The nanobody in this run covered a mixed surface of Imm1, an immunity protein from Micromonosporaceae: a long loop carrying acidic residues, the start of a short helix, and a patch of strands that included the one nearest the C-terminus. Every structure here was computed, and the effect of each change was judged from how a predictive model rated the interface, with nothing measured.

Target sequence: MTLWLCDYHGHPYALSDPEEAGRRFDEQVRAVMPHGGRGQTLTVGPAGQPVLRVDVDIDADRAAVRWLPDNSYATTPEAADTGITVYESADVGLVEIPTALVGLDTATARGLVMEYVATAQRPAGVSWIRQA

Starting nanobody: EVQLQASGGGLVQPGGSLRLSCAASGIFSLLDYMSWYRQAPGKQREVVATILQDGTPFYQDSVEGRFTISRDMAKNTVYLQMNSLKPEDTAVYFCNALRDKGPRRSYWGQGTQVTVSS

Residues are numbered sequentially along each chain, with no antibody numbering scheme. In the starting model, the binder's CDR2 lay along the target's C-terminal strand. Binder F58 rested against target Y73, L101, I129, R130 and Q131, and the backbones of binder P57 and Y59 hydrogen-bonded to those of target A132 and R130. Nearby, framework residues D61 and E64 formed salt bridges with the target's R130, and D61 also reached R122. Binder Y33, L52, L98 and D100 gathered around the helix at target P98 to L101, while framework and CDR3 residues met the loop from target T75 to D81.

Round 1 made two changes in CDR3, D100P and S106D, and predicted binding was greatly reduced. Binder D100 had hydrogen-bonded to target T99, and S106 had only grazed target A79 and A80. The variant could not be placed on the target with confidence. Proline cannot make the aspartate's side-chain hydrogen bond, and a new negative charge at 106 may sit poorly beside a loop containing target E78 and D81, but either change could have been responsible.

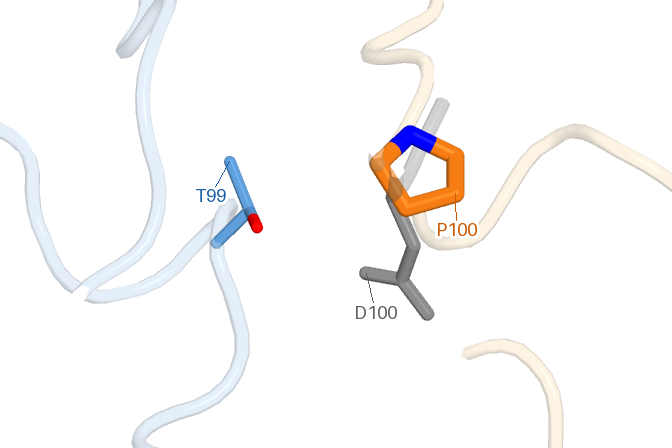
D100P beside target T99, with the variant laid onto the earlier pose; in the close-ups the old side chain is gray, the new one orange and target residues blue. In every panel, a dashed line is a polar contact in that particular model; the text follows the consensus of the predictions, so the two can differ.

In round 2, Y33I and Y59P gave what was expected to be a much weaker binder, again with no reliable pose. Y33, in CDR1, had packed against target P98, T99 and A100, and isoleucine has less reach. Y59 had lain against target A132 and paired its backbone with that of target R130. Proline lacks an amide hydrogen and often disrupts such pairing, so both changes were plausible culprits.

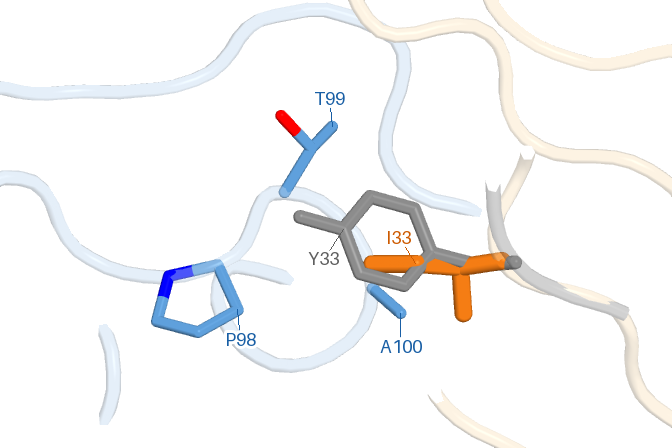
Y33I with target P98, T99 and A100, the variant laid onto the earlier pose.

Round 3 tried L52M in CDR2, which reduced predicted binding. The leucine had touched target L101, and the methionine touched both L101 and A100. Elsewhere, binder R104 gained a contact with target D81, while binder W108 lost its contact with target A79. The contacts did not clearly explain the decline, though a compact, branched side chain may have fitted better than a long, flexible one.

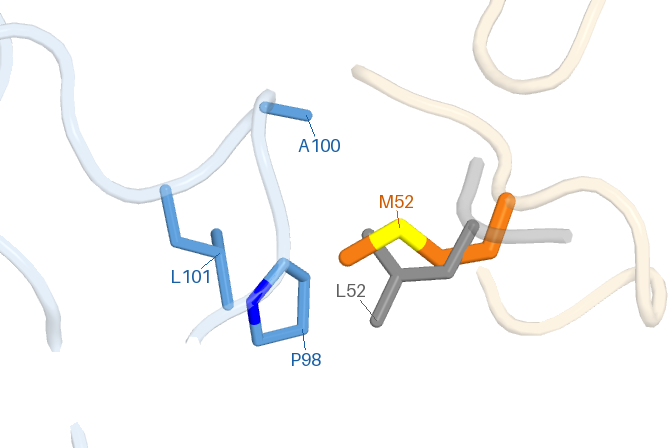
L52M with target P98, A100 and L101.

Round 4 combined L52F with L98V, and predicted binding fell sharply. The two leucines had met the same helix, L52 at target L101 and L98 at target T99 and A100, and the variant had no convincing placement. A rigid ring at 52 may have crowded the helix, but its effect could not be separated from that of shortening residue 98. The starting design remained the running best.

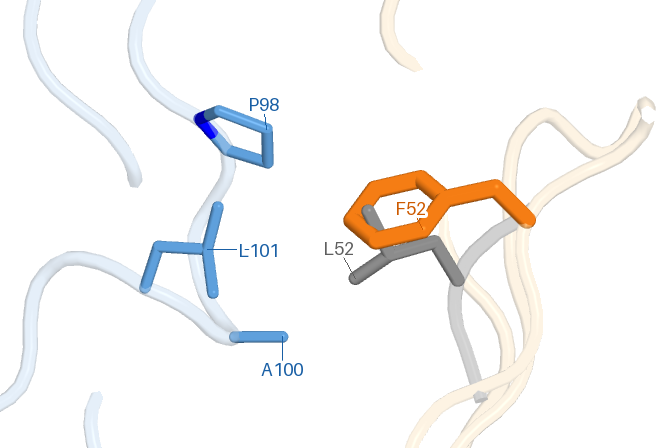
L52F with target P98, A100 and L101.

With P57L in round 5, predicted binding was greatly improved, and this variant became the running best. Leucine kept the backbone hydrogen bond that proline had made with target A132 and gained no contact of its own, while binder D100 lost its hydrogen bond to target T99. The contacts therefore did not account for the gain. One possibility is that removing the proline ring let CDR2 settle more comfortably along the target strand. The model also shifted near the helix: binder L52 now lay against target P98, L98 against target D81 and T99, and Y33 hydrogen-bonded to the backbone of target A80.

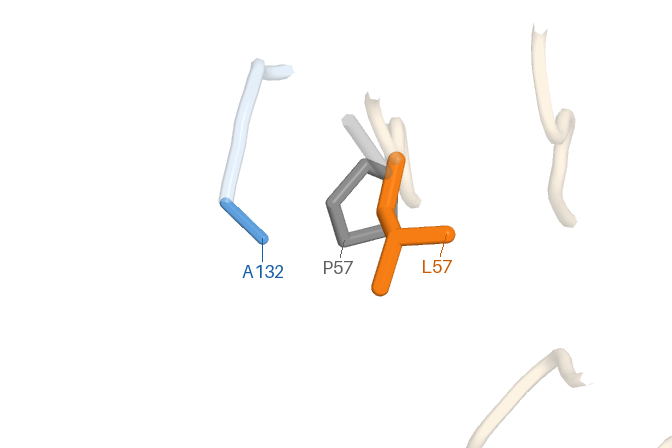
P57L beside target A132.

Round 6 added T56Q to that design, and the result was expected to be a weaker binder. Threonine had packed against target Q131, and glutamine hydrogen-bonded to it instead. Binder L98 also picked up target A100, and D100 recovered its bond to target T99. These apparent gains did not explain the outcome. An exposed hydrogen bond between flexible side chains competes with water, and may have been worth less than the threonine's packing.

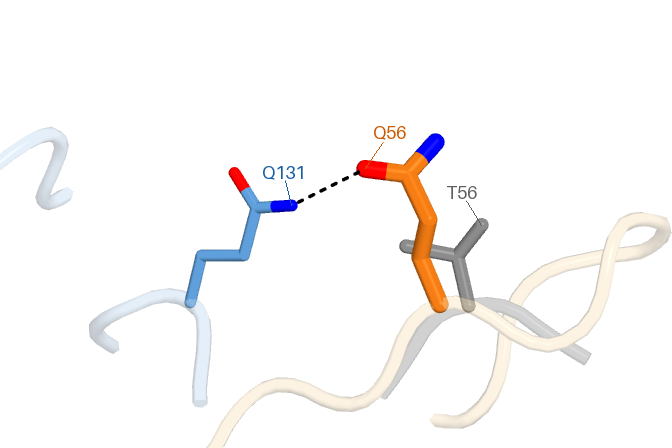
T56Q beside target Q131.

Round 7 brought L57Y and F58W, and a large reduction in predicted binding. The nanobody moved to a different pose, in which Y57 brushed target W4 and W58 lay against target W4, P12 and A47. Gone were the backbone bond from residue 57 to target A132 and the packing of F58 among target Y73, L101 and I129 to Q131. Tryptophan may have been too large for that largely hydrophobic site, although the tyrosine could also have contributed.

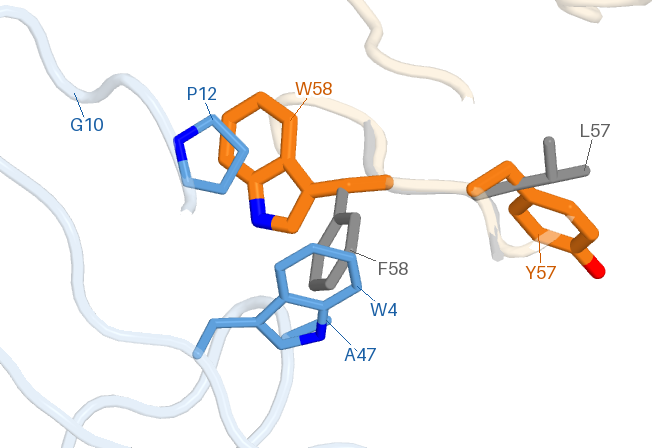
F58W and L57Y with target W4, G10, P12 and A47, the old binder laid onto the new pose.

The round 8 variant, carrying L57T and L98Y, was expected to bind far more weakly. L57 had supplied the backbone bond to target A132, and L98 had sat between target D81 and T99, but no dependable pose emerged once they were replaced. Threonine could in principle keep a backbone bond, whereas tyrosine would need considerably more room between loop and helix. Crowding at 98 is a reasonable guess, though neither change was tested alone.

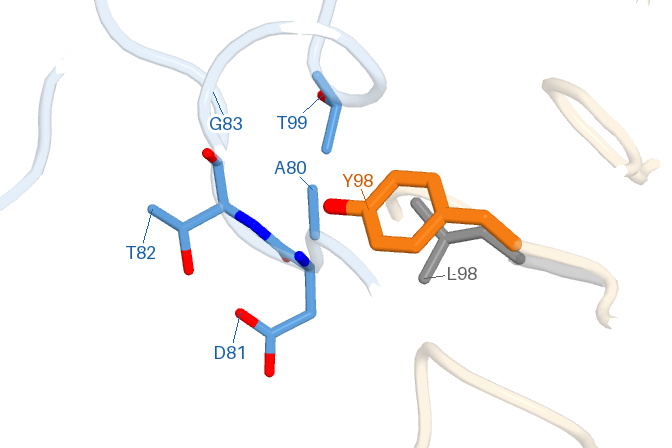
L98Y with target A80, D81, T82, G83 and T99, the variant laid onto the earlier pose.

Round 9 tested L52W by itself, and predicted binding was greatly reduced. Where leucine had packed against target P98, tryptophan left the complex without a well-defined pose. Taken with the methionine and phenylalanine variants, this suggested a confined space beside the helix, suited to leucine and intolerant of longer or bulkier side chains.

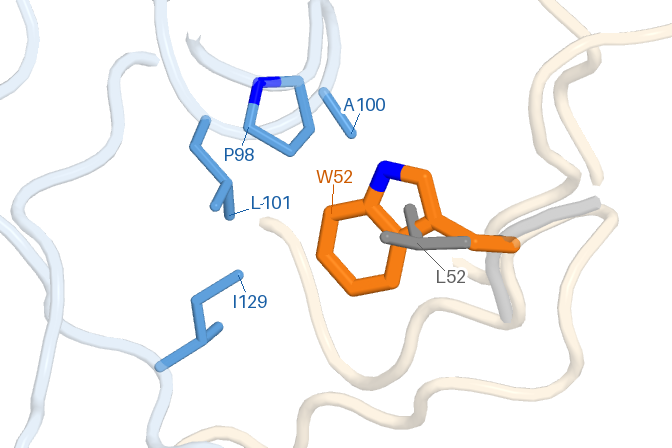
L52W with target P98, A100, L101 and I129, the variant laid onto the earlier pose.

Y33L, in round 10, also made for a much weaker predicted binder. The tyrosine had linked two parts of the target, packing on T99 and A100 of the helix while hydrogen-bonding to the loop backbone at A80. Leucine retained only the contact with A100. The position thus seemed to need tyrosine's reach and broad ring, and perhaps its hydroxyl, a reading that also fits the isoleucine of round 2.

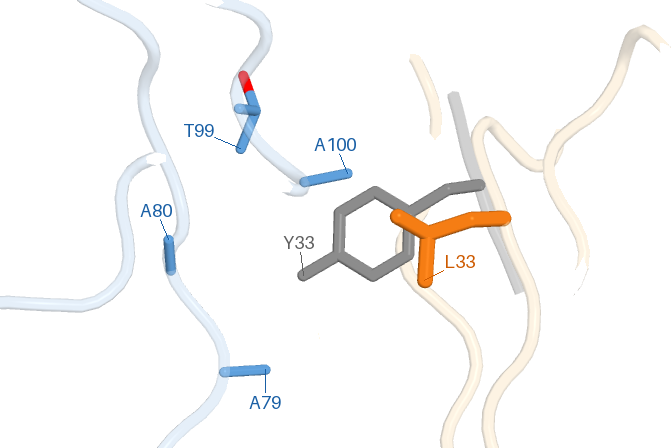
Y33L with target A79, A80, T99 and A100.

Round 11 paired L98G with S106N, and predicted binding was improved. Glycine gave up the leucine's packing against target D81 and T99 and made no consistent contact. Asparagine, replacing a serine that had hardly reached target A79, hydrogen-bonded to the backbone of both A79 and A80. The residues between them engaged as well: the backbone of binder R99 bonded to target T99, and binder D100 packed on target P98 and bonded to the backbone of target T99. Glycine may have given CDR3 room to settle while the asparagine amide held the target loop, but the credit belonged to the pair. Both changes joined P57L in the new running best.

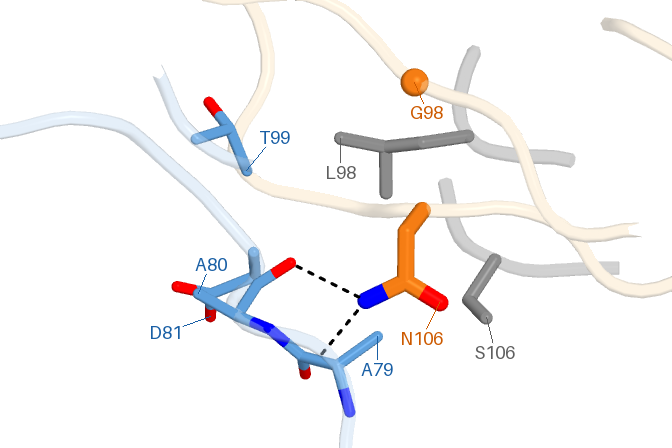
S106N and L98G with target A79, A80, D81 and T99.

In round 12, R104H left predicted binding essentially unchanged. The arginine had packed against target T82, whereas histidine touched target D81, and binder R105 lost its backbone hydrogen bond to D81. This position appeared tolerant, perhaps because the arginine had made no salt bridge. With no clear gain, the running best kept R104.

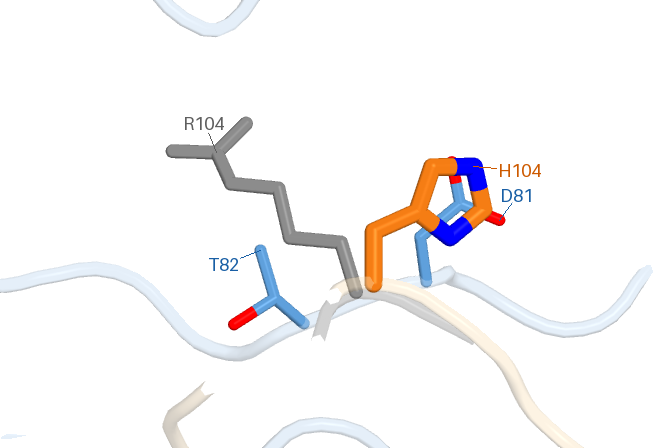
R104H with target D81 and T82.

Round 13 introduced N106W, which was expected to weaken binding. Tryptophan packed against target D81 but did not keep the asparagine's hydrogen bonds to the backbone of target A79 and A80. Framework R45 also lost its bond to the backbone of target P77. The loop's exposed backbone seemed better served by a small, neutral amide than by a large ring, which supported a role for N106 in the earlier gain.

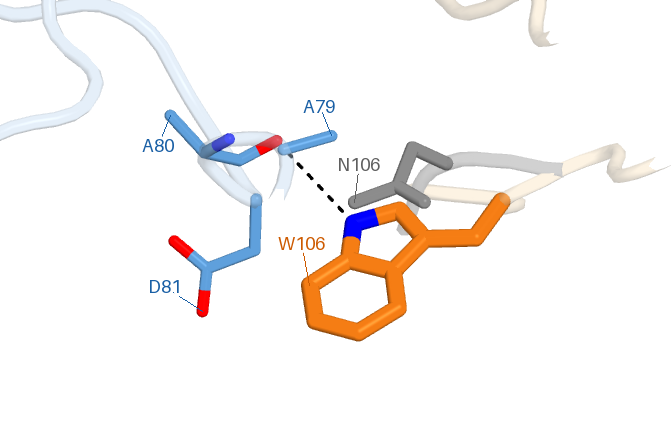
N106W with target A79, A80 and D81.

L52F and D100I, tried together in round 14, cut predicted binding severely. Both original residues had packed on target P98, and D100 had also hydrogen-bonded to the side chain and backbone of target T99. The variant found no trustworthy pose. Isoleucine has no polar group to replace the carboxylate, and a ring at 52 was already suspect, so the loss could not be assigned to either one.

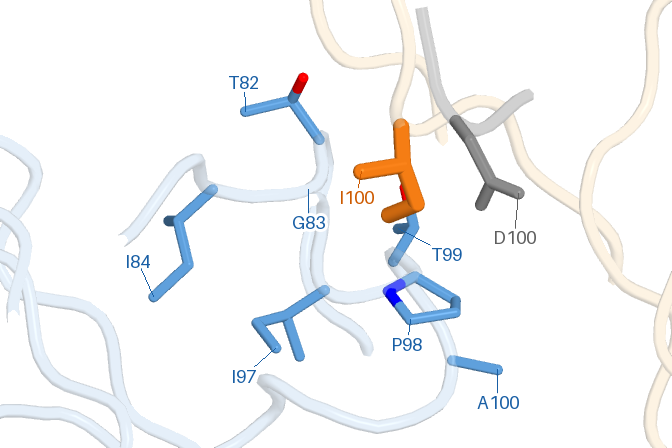
D100I with target T82, G83, I84, I97, P98, T99 and A100, the variant laid onto the earlier pose.

Round 15 reversed a charge with R99D, and predicted binding was reduced. The arginine had bonded to target T99 through its backbone, yet the aspartate held no lasting contact, and neighbouring binder D100 lost both its packing on target P98 and its hydrogen bonds to T99. The effect was probably indirect: adjacent aspartates may have altered the shape of CDR3, or the added negative charge may have been unwelcome near the acidic target loop.

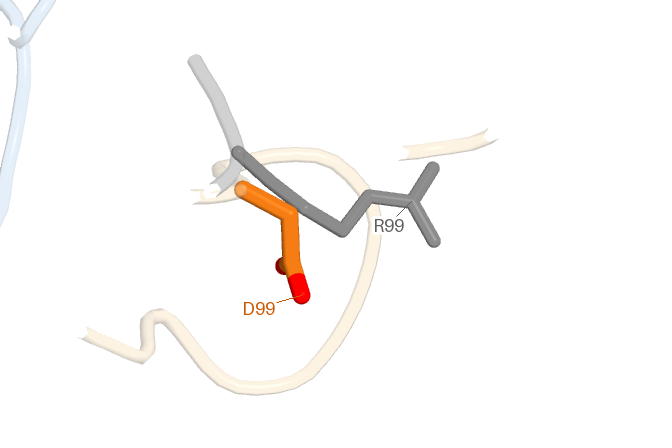
R99D, with no target residue close enough to be drawn.

The best design overall was the one from round 11, carrying P57L, L98G and S106N. Its interface was modelled with confidence, and it was expected to be a much stronger binder than the starting nanobody.

Final nanobody: EVQLQASGGGLVQPGGSLRLSCAASGIFSLLDYMSWYRQAPGKQREVVATILQDGTLFYQDSVEGRFTISRDMAKNTVYLQMNSLKPEDTAVYFCNAGRDKGPRRNYWGQGTQVTVSS

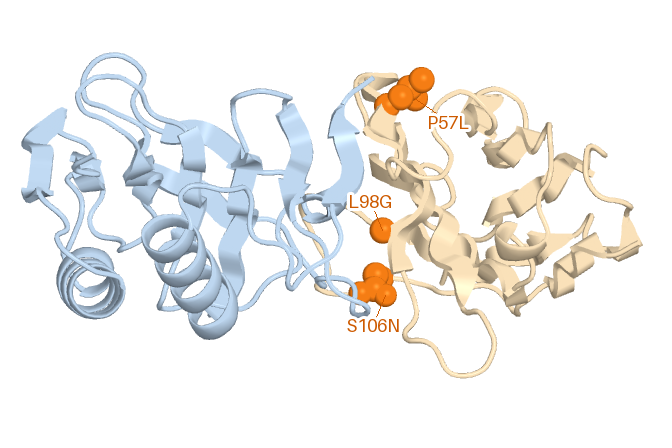
The whole final complex, with the target pale blue, the binder pale orange and the side chains that differ from the start shown as orange spheres.

Along the target's C-terminal strand, the predictions favored backbone pairing from binder positions 57 and 59, with leucine over proline at 57, threonine over glutamine at 56, and F58 seated among target Y73, L101 and I129. The salt bridges from binder D61, E64 and R45 to target R122, R130 and E78 persisted, although those binder positions were never varied. At the helix, the favored arrangement was tyrosine at binder 33, leucine at 52, and R99 and D100 hydrogen-bonding to target T99. The target's loop was best met by a neutral amide at 106, accompanied by glycine at 98, while 104 accepted either arginine or histidine. The predictions argued against longer or bulkier residues at 52, an aliphatic residue at 33, aspartate at 99 and tryptophan at 106. More tentatively, since these changes came only in pairs, they also argued against larger rings at 58 or 98, proline at 59, aspartate at 106 and a nonpolar residue at 100.